The target was a DUF4087 domain-containing protein from Burkholderiaceae.

Target sequence: MKNITIATALLSALLATTTSAHAETRCGWLQNGGTHGLDLFDRDGDWQIIGNNTAGNDAPPGFDQHMPATDEGRSCGCLTVDTNKATHRITRIYKGKLIPIQKCQADPSLKQWN

Starting nanobody, numbered sequentially like the target: QVQLAETGGGLVQPGGARTLSCAASESVGSMLRIGWYRQAPGKPRELVAEIGKAGGINYGDSLKGRFTISRDNAANTVNLQMNNLAPEDTALYYCNAIVLRDPVIYDYWGQGTQVTVSS

A model of the two together, with the target as the first chain:
Amino acid sequence: MKNITIATALLSALLATTTSAHAETRCGWLQNGGTHGLDLFDRDGDWQIIGNNTAGNDAPPGFDQHMPATDEGRSCGCLTVDTNKATHRITRIYKGKLIPIQKCQADPSLKQWN
Amino acid sequence: QVQLAETGGGLVQPGGARTLSCAASESVGSMLRIGWYRQAPGKPRELVAEIGKAGGINYGDSLKGRFTISRDNAANTVNLQMNNLAPEDTALYYCNAIVLRDPVIYDYWGQGTQVTVSS
């Protein structure tokens, strides 16, 4: 005889909100602020890669292998990443490349950053 | 340039609650990041909480979910609700803002407000 116990794991299970971990390609401004961190600015806002004054200790997995080198200031690039939408952070980098700066300059979805 | 003014500090009993407020002289919604750091005597300054322009929220690792940050664009403030305060939360609490003035990033600090947890 099967005992079907419907566990009423009510709202507690709903509080375990999941962040989607699907790899996605995001293109936009790579803002290298030196000690003030490293961000990707795209149509959806600022995505934090390296936080302010962390000395890079919060670099996500894949950073050393896949993040293109940047100077302080602005570069244009595409990254294939995982994100956490609640923190607006990049949580893993699978691929990255710099692209000509004109691509970001001409992109109307980046208007808020001009 | 950007002025940040903290209020809400003071003496608090263990287990108590307190809300800190940071008023800014420029729009808090336009800042790349704005939030709170703290420094206890003899310790390095540590992140408490911050909000990014897109609304992403980061908390420091040591807070155990007891603190909540919010941004009020109408009042032009960033608020830190602190619950279940303990002696280890005794610190000088600073408002910090990171402002992008393309291509340069600037950071601004308030003077800090003292929170002291004692009976």

All structures here were computed, and every statement about binding rests on an assessment of those modelled interfaces rather than on measurement.

Round 1 introduced R33M, G56S and L100R into the nanobody, and computed binding fell sharply. In the starting design, R33 in CDR1 formed a salt bridge with target D39 and a hydrogen bond to the target H36 backbone, while L100 in CDR3 rested against target F41. The variant could not be placed reliably on the target. Losing the ion pair and putting a charge beside an aromatic ring were both plausible causes, and the starting design remained the current lead.

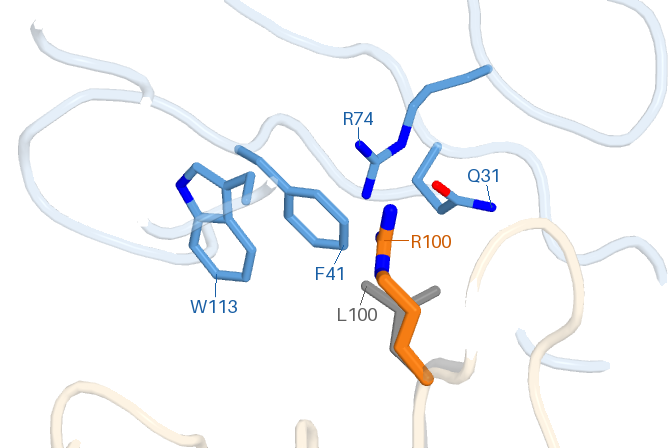
L100R near target Q31, F41, R74 and W113, with the variant overlaid on the earlier pose, the old side chain in gray, the new one in orange and target residues in blue. Throughout, dashed lines are the polar contacts of just the one model drawn; the discussion ignores those that don't recur across predictions.

In round 2, the CDR3 mutations V104E and I105T were predicted to strengthen binding. T105 kept the contacts of I105 with target Q31 and H36 and added hydrogen bonds to H36, including a backbone bond. A small hydroxyl-bearing residue probably suited this polar patch, although its effect was not separated from that of E104, which only grazed Q31. Nanobody N58 also gained a hydrogen bond to the target T87 backbone. Both mutations were carried forward.

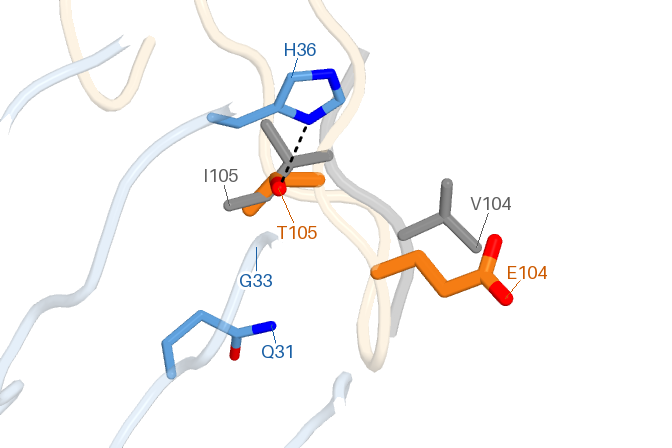
I105T and V104E beside target Q31, G33 and H36.

A54F and E104K, tested in round 3, underperformed the current lead in silico. A54 in CDR2 had touched target H88 and made a backbone hydrogen bond to target D46. F54 lay instead against target G45, Q112 and W113, and neighboring nanobody K53 lost its hold on D46 and W113. Since position 104 stayed peripheral with either charge, displacement of CDR2 by the ring was the likelier explanation.

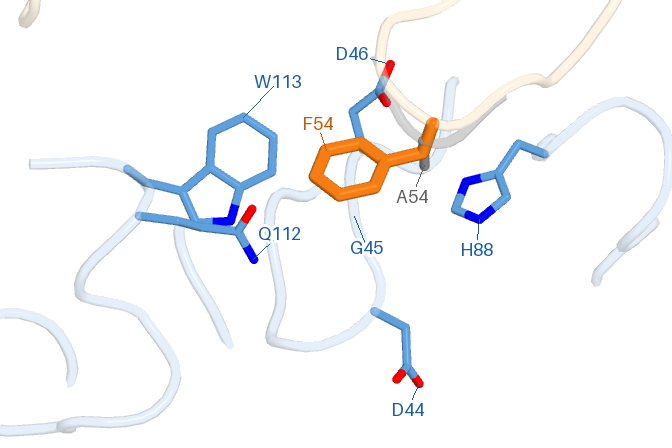
A54F among target G45, D46, H88, Q112 and W113.

Round 4 combined G52A, L100M and D107G, for a large predicted loss. In the current lead, G52 sat near target D46, L100 lay against target Q31, F41 and W113, and D107 was hydrogen-bonded to target H36. The variant yielded no dependable binding geometry, so crowding in CDR2, a more flexible chain at position 100 and removal of the aspartate could not be told apart as causes.

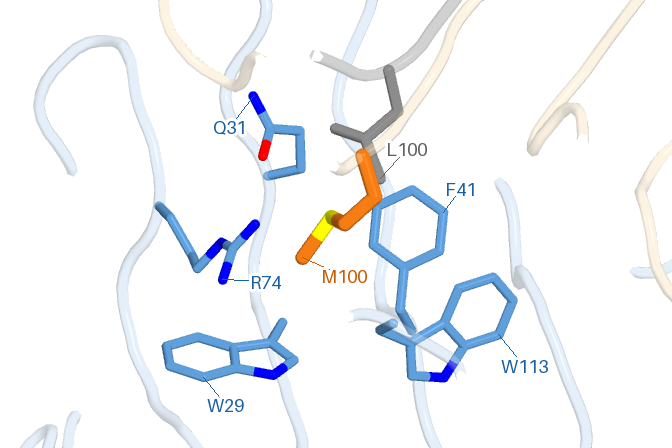
L100M with target W29, Q31, F41, R74 and W113.

With A54M alone in round 5, computed binding went down. The methionine touched target G45, but the alanine's contacts with D46 and H88 disappeared. Nanobody K53 again let go of target D46 and W113, and N58 switched its hydrogen bond from target T87 to Q48. In this setting, the longer side chain appeared to unseat the loop.

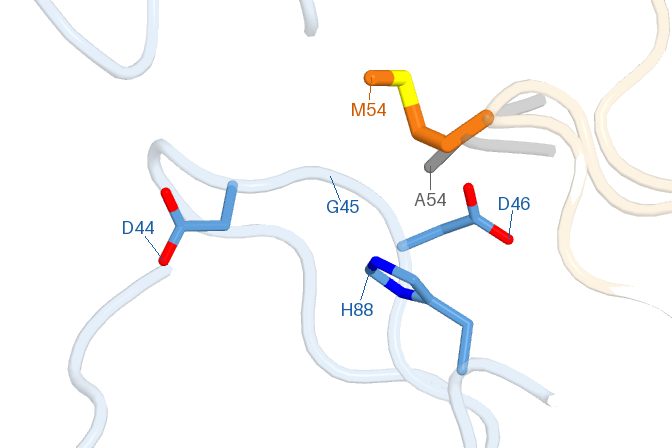
A54M near target D44, G45, D46 and H88.

The round 6 variant, carrying K53L, E104A and T105R, was expected to be a much weaker binder. It had no credible modelled pose. K53 had engaged target D46 and W113, and T105 had fitted closely against target Q31 and H36. A long, charged arginine may have been unable to reproduce the threonine's short-range hydrogen bonding, though the other mutations could have contributed.

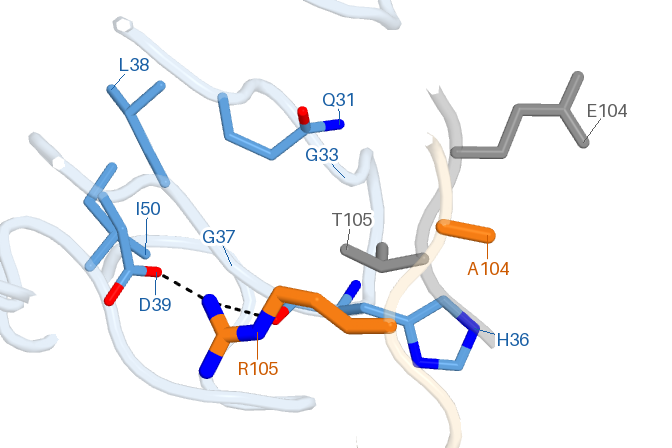
T105R and E104A near target Q31, G33, H36 and D39.

Round 7 brought E50K, I57P and I98R, which were predicted to weaken binding greatly. In the current lead, E50 was hydrogen-bonded to target Q48, the I57 backbone paired with that of target A86, and I98 touched target N52. No reliable complex emerged. Proline lacks the amide hydrogen often needed for backbone pairing, and the new positive charges may have been unwelcome near the nanobody's own R33.

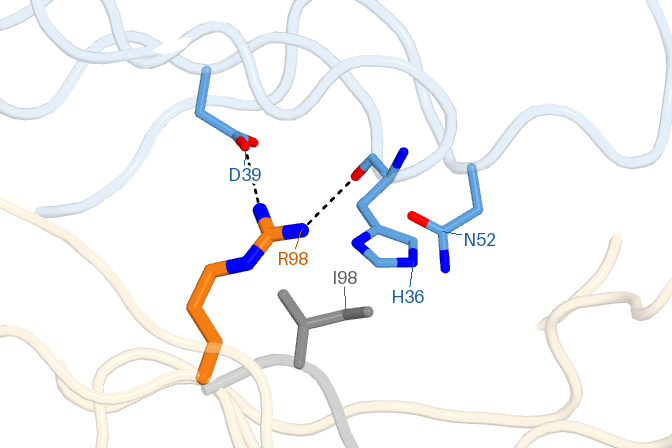
I98R beside target H36, D39 and N52.

In round 8, I98V, L100F and P103H left computed binding essentially unchanged. V98 still touched target N52, and F100 met the same target Q31, F41 and W113 as the leucine. H103 kept the backbone hydrogen bond to Q31 while adding a hydrogen bond to target R74 and contact with N114. These additions may have been offset as nanobody K53 lost D46 and W113, and D102 lay less closely against R74. The mutations were not retained.

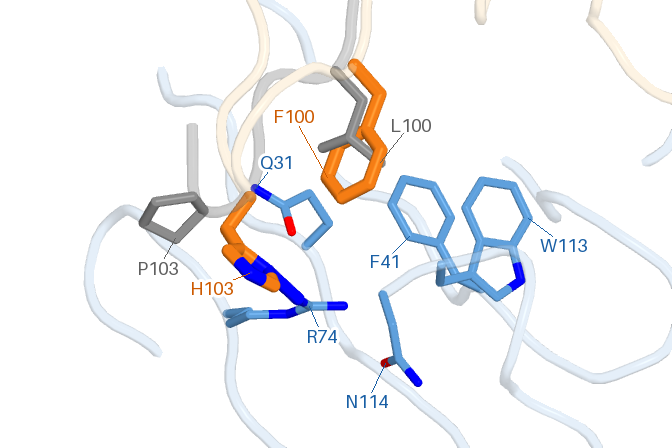
L100F and P103H with target Q31, F41, R74, W113 and N114.

Round 9 tested D102N in CDR3 and produced a large predicted gain. The aspartate had formed a salt bridge with target R74, whereas the asparagine stayed against that arginine and hydrogen-bonded to it. The contacts alone did not explain why giving up an ion pair helped. One possibility was that a neutral amide, being less costly to strip of water, kept the polar interaction at a lower price. This variant became the current lead.

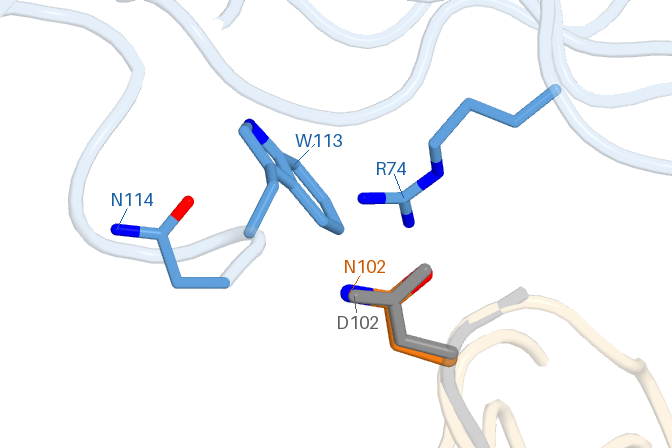
D102N next to target R74, W113 and N114.

When A54M was tried on the new lead in round 10, computed binding dropped steeply. M54 reached target G45 and H88 but lacked the alanine's backbone hydrogen bond to D46. Elsewhere in CDR2, K53 left target W113, and I57 and N58 lost their hydrogen bonds to the backbone of target A86 and T87. A hydrogen bond gained between nanobody D107 and target H36 evidently did not compensate.

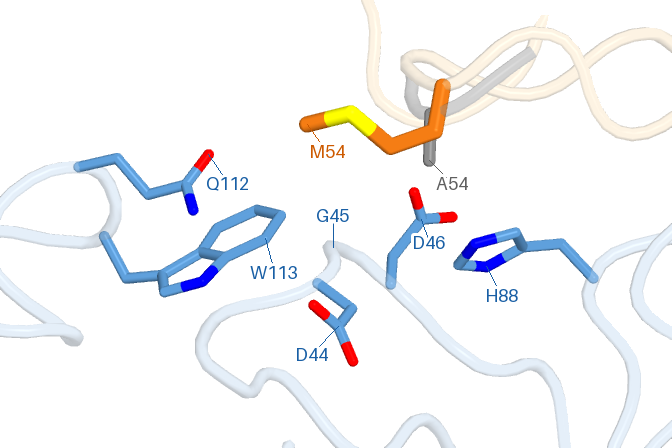
A54M among target G45, D46, H88, Q112 and W113.

K53L by itself underperformed in silico in round 11. The leucine touched target W113, as the lysine had, but found no new partner. Nanobody N58 lost its hydrogen bond to target T87 and T105 sat less snugly against target H36, although D107 gained a hydrogen bond to that histidine. The loss therefore seemed to come from small shifts across the interface.

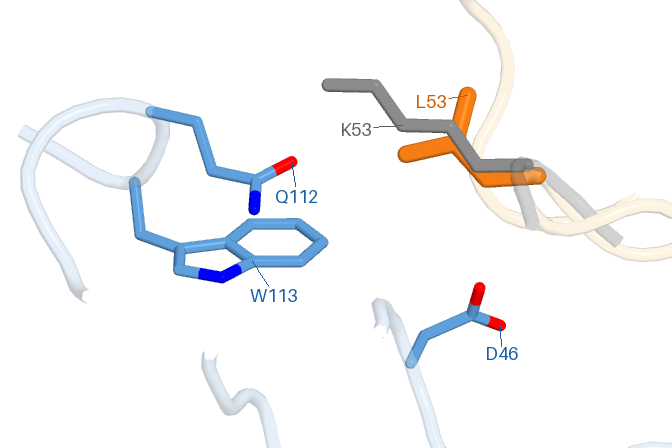
K53L beside target D46, Q112 and W113.

Round 12 joined K53L, A54M and E104G, and the variant outperformed the current lead in silico. L53 now lay against target D46 as well as W113, and M54 spanned target G45, D46 and H88. Nanobody R33 and N58 picked up target Q48, while the contacts of L32 with target D46, E50 with Q48 and I57 with A86 were lost.

Each CDR2 mutation had been unfavorable alone on the same lead, so the two nonpolar side chains may have needed each other to settle around D46. G104 scarcely reached target Q31, but it could have helped by freeing the CDR3 backbone or removing a charge. All three mutations were kept.

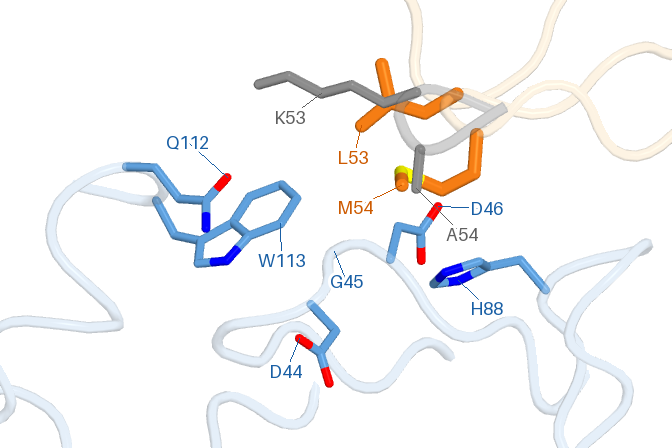
A54M and K53L around target G45, D46, H88 and W113.

In round 13, M54F was predicted to weaken binding markedly. The phenylalanine preserved contact with target G45 and H88 but not with D46. A rigid ring presumably could not follow this surface as the flexible methionine did. The result matched rounds 3, 5 and 10, in which a loss of D46 contact at position 54 also accompanied a predicted loss.

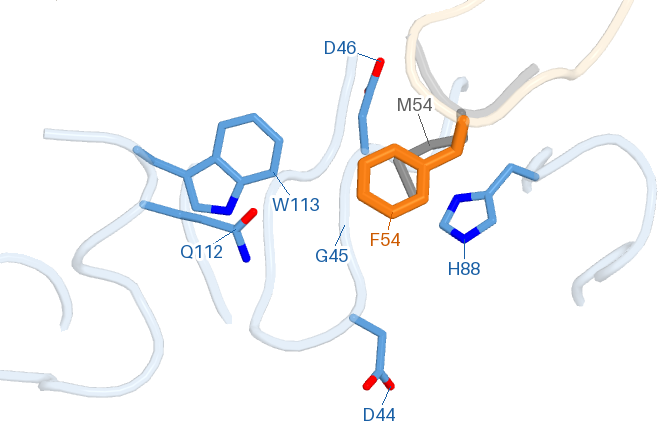
M54F near target D44, G45, D46 and H88.

E50T, G56S and D107S together caused a large predicted loss in round 14. E50 had been hydrogen-bonded to target N52, and the shorter threonine found no lasting partner. S56 formed a hydrogen bond with target Q48, but nanobody R33 lost its contact with that residue, and N102 lost target N114. S107 still touched target H36. Shortening position 50 probably mattered, although it was not tested alone.

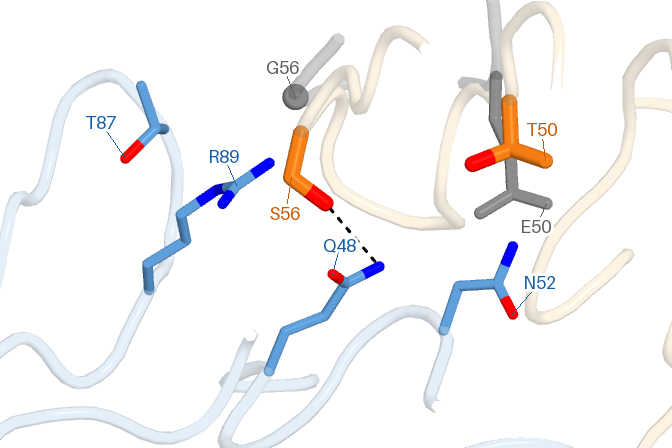
G56S and E50T with target Q48, N52, T87 and R89.

Round 15 made the single mutation N102R, and computed binding declined. The arginine hydrogen-bonded to the backbone of target Q112, W113 and N114, but it gave up the asparagine's bond to target R74 and brought a positive charge close to that residue. Repulsion probably outweighed the added bonds. Neutral asparagine had thus been favored over both an acidic and a basic residue at this position.

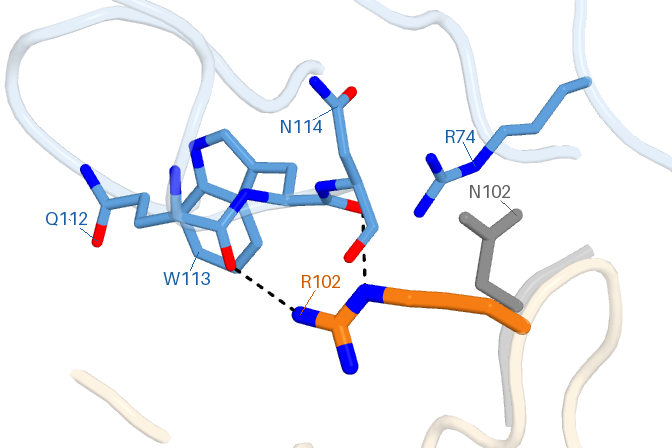
N102R beside target R74, Q112, W113 and N114.

G56I, I98E and D107N made the round 16 variant a far weaker binder by prediction. G56 had lain at the edge of target T87, I98 against target H36 and N52, and D107 against H36. The variant could not be docked with any certainty. A branched residue may have strained CDR2 where glycine had been, and a glutamate at position 98 may have been repelled by nearby target D39.

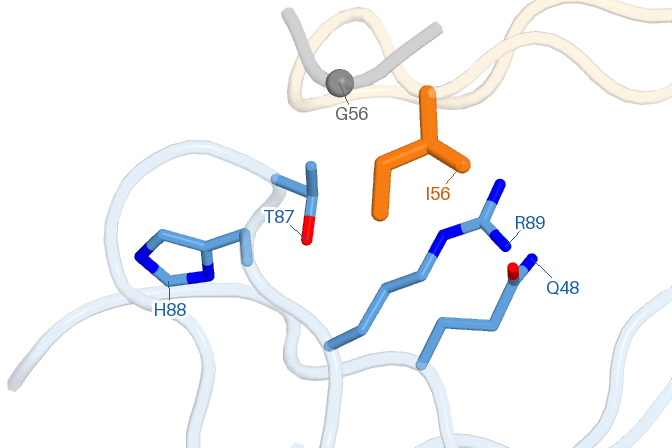
G56I near target Q48, T87, H88 and R89.

In round 17, L32D, I98T and G104P sent computed binding far down. No trustworthy pose was obtained, which left the explanation tentative. L32D put a charge in place of the CDR1 leucine that had covered target F41, and I98T reduced the nonpolar surface facing target H36 and N52. Proline at position 104 would also have stiffened CDR3.

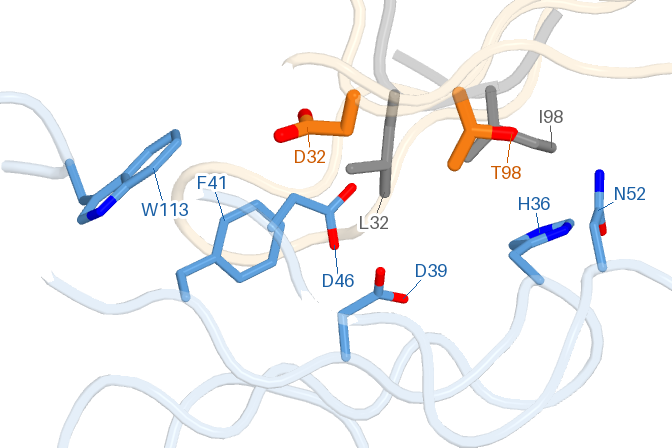
L32D and I98T with target H36, D39, F41, D46 and N52.

Round 18 paired G56V with D107Y, and the variant underperformed badly in silico. The glycine had made only glancing contact with target T87, and the aspartate had rested against target H36. The enlarged residues gave no well-defined complex. As in round 16, a β-branched residue at position 56 may have distorted the loop, but position 107 changed in both cases and could equally have been responsible.

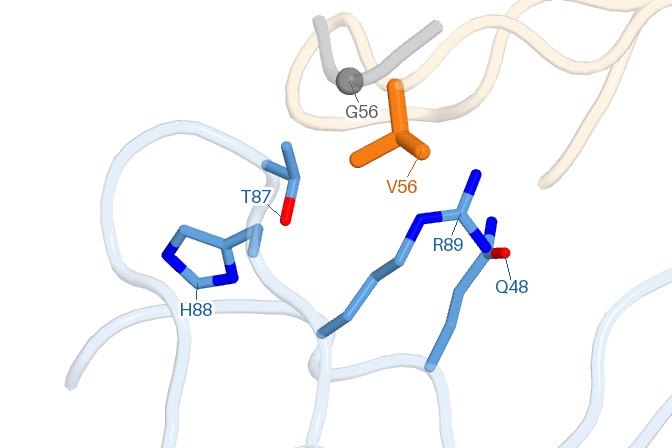
G56V near target Q48, T87, H88 and R89.

G56S, L100Q and Y106F, combined in round 19, were expected to give a weaker binder. Q100 retained target F41 but lost the leucine's contacts with Q31 and W113, suggesting that a polar amide suited this largely aromatic site less well. S56 hydrogen-bonded to target Q48 while nanobody N58 stopped doing so, apparently an exchange with little net benefit. F106 lost the tyrosine's marginal contact with target H36.

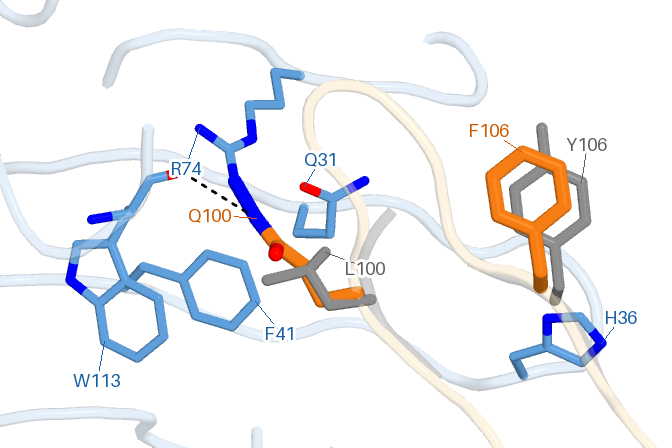
L100Q and Y106F with target Q31, H36, F41, R74 and W113.

The best design overall was the round 12 variant, which differed from the start by K53L, A54M, D102N, V104G and I105T. Its interface was modelled with confidence, and it was predicted to bind much more strongly than the starting nanobody.

Final sequence: QVQLAETGGGLVQPGGARTLSCAASESVGSMLRIGWYRQAPGKPRELVAEIGLMGGINYGDSLKGRFTISRDNAANTVNLQMNNLAPEDTALYYCNAIVLRNPGTYDYWGQGTQVTVSS

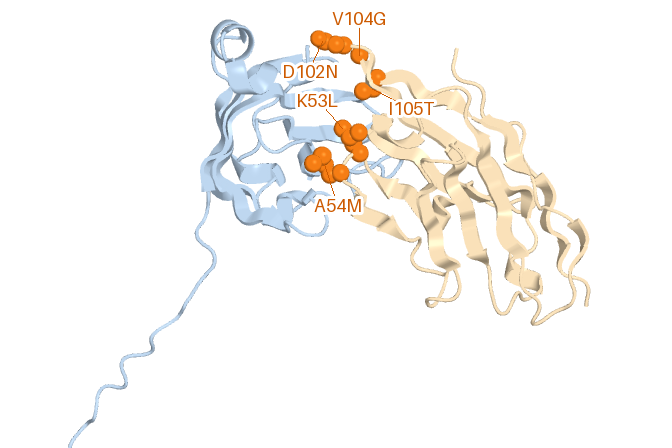
The whole final complex, with the target in pale blue, the nanobody in pale orange and the side chains that differ from the start as orange spheres.

Taken together, the predictions favored nonpolar side chains over the target's aromatic residues, with nanobody L32 on F41 and L100 across Q31, F41 and W113. At the polar sites they favored compact, neutral partners, namely asparagine at position 102 for target R74 and threonine at 105 for target H36. In CDR2, leucine at 53 and methionine at 54 covered target G45, D46, H88 and W113, but were favored only together and alongside glycine at 104.

The best design also retained R33 for its salt bridge with target D39 and the P103 backbone bond to target Q31. Nanobody I98 and D107 lay against target H36, N58 hydrogen-bonded to target Q48, and Y37, E50 and N96 hydrogen-bonded to target N52.

The clearest things to avoid, according to the predictions, were a charge at position 102, phenylalanine at 54, and K53L or A54M on its own. Evidence from combined mutations also argued, less firmly, against charged or polar residues at positions 32, 98 and 100, and against replacing R33, E50, G56 or D107.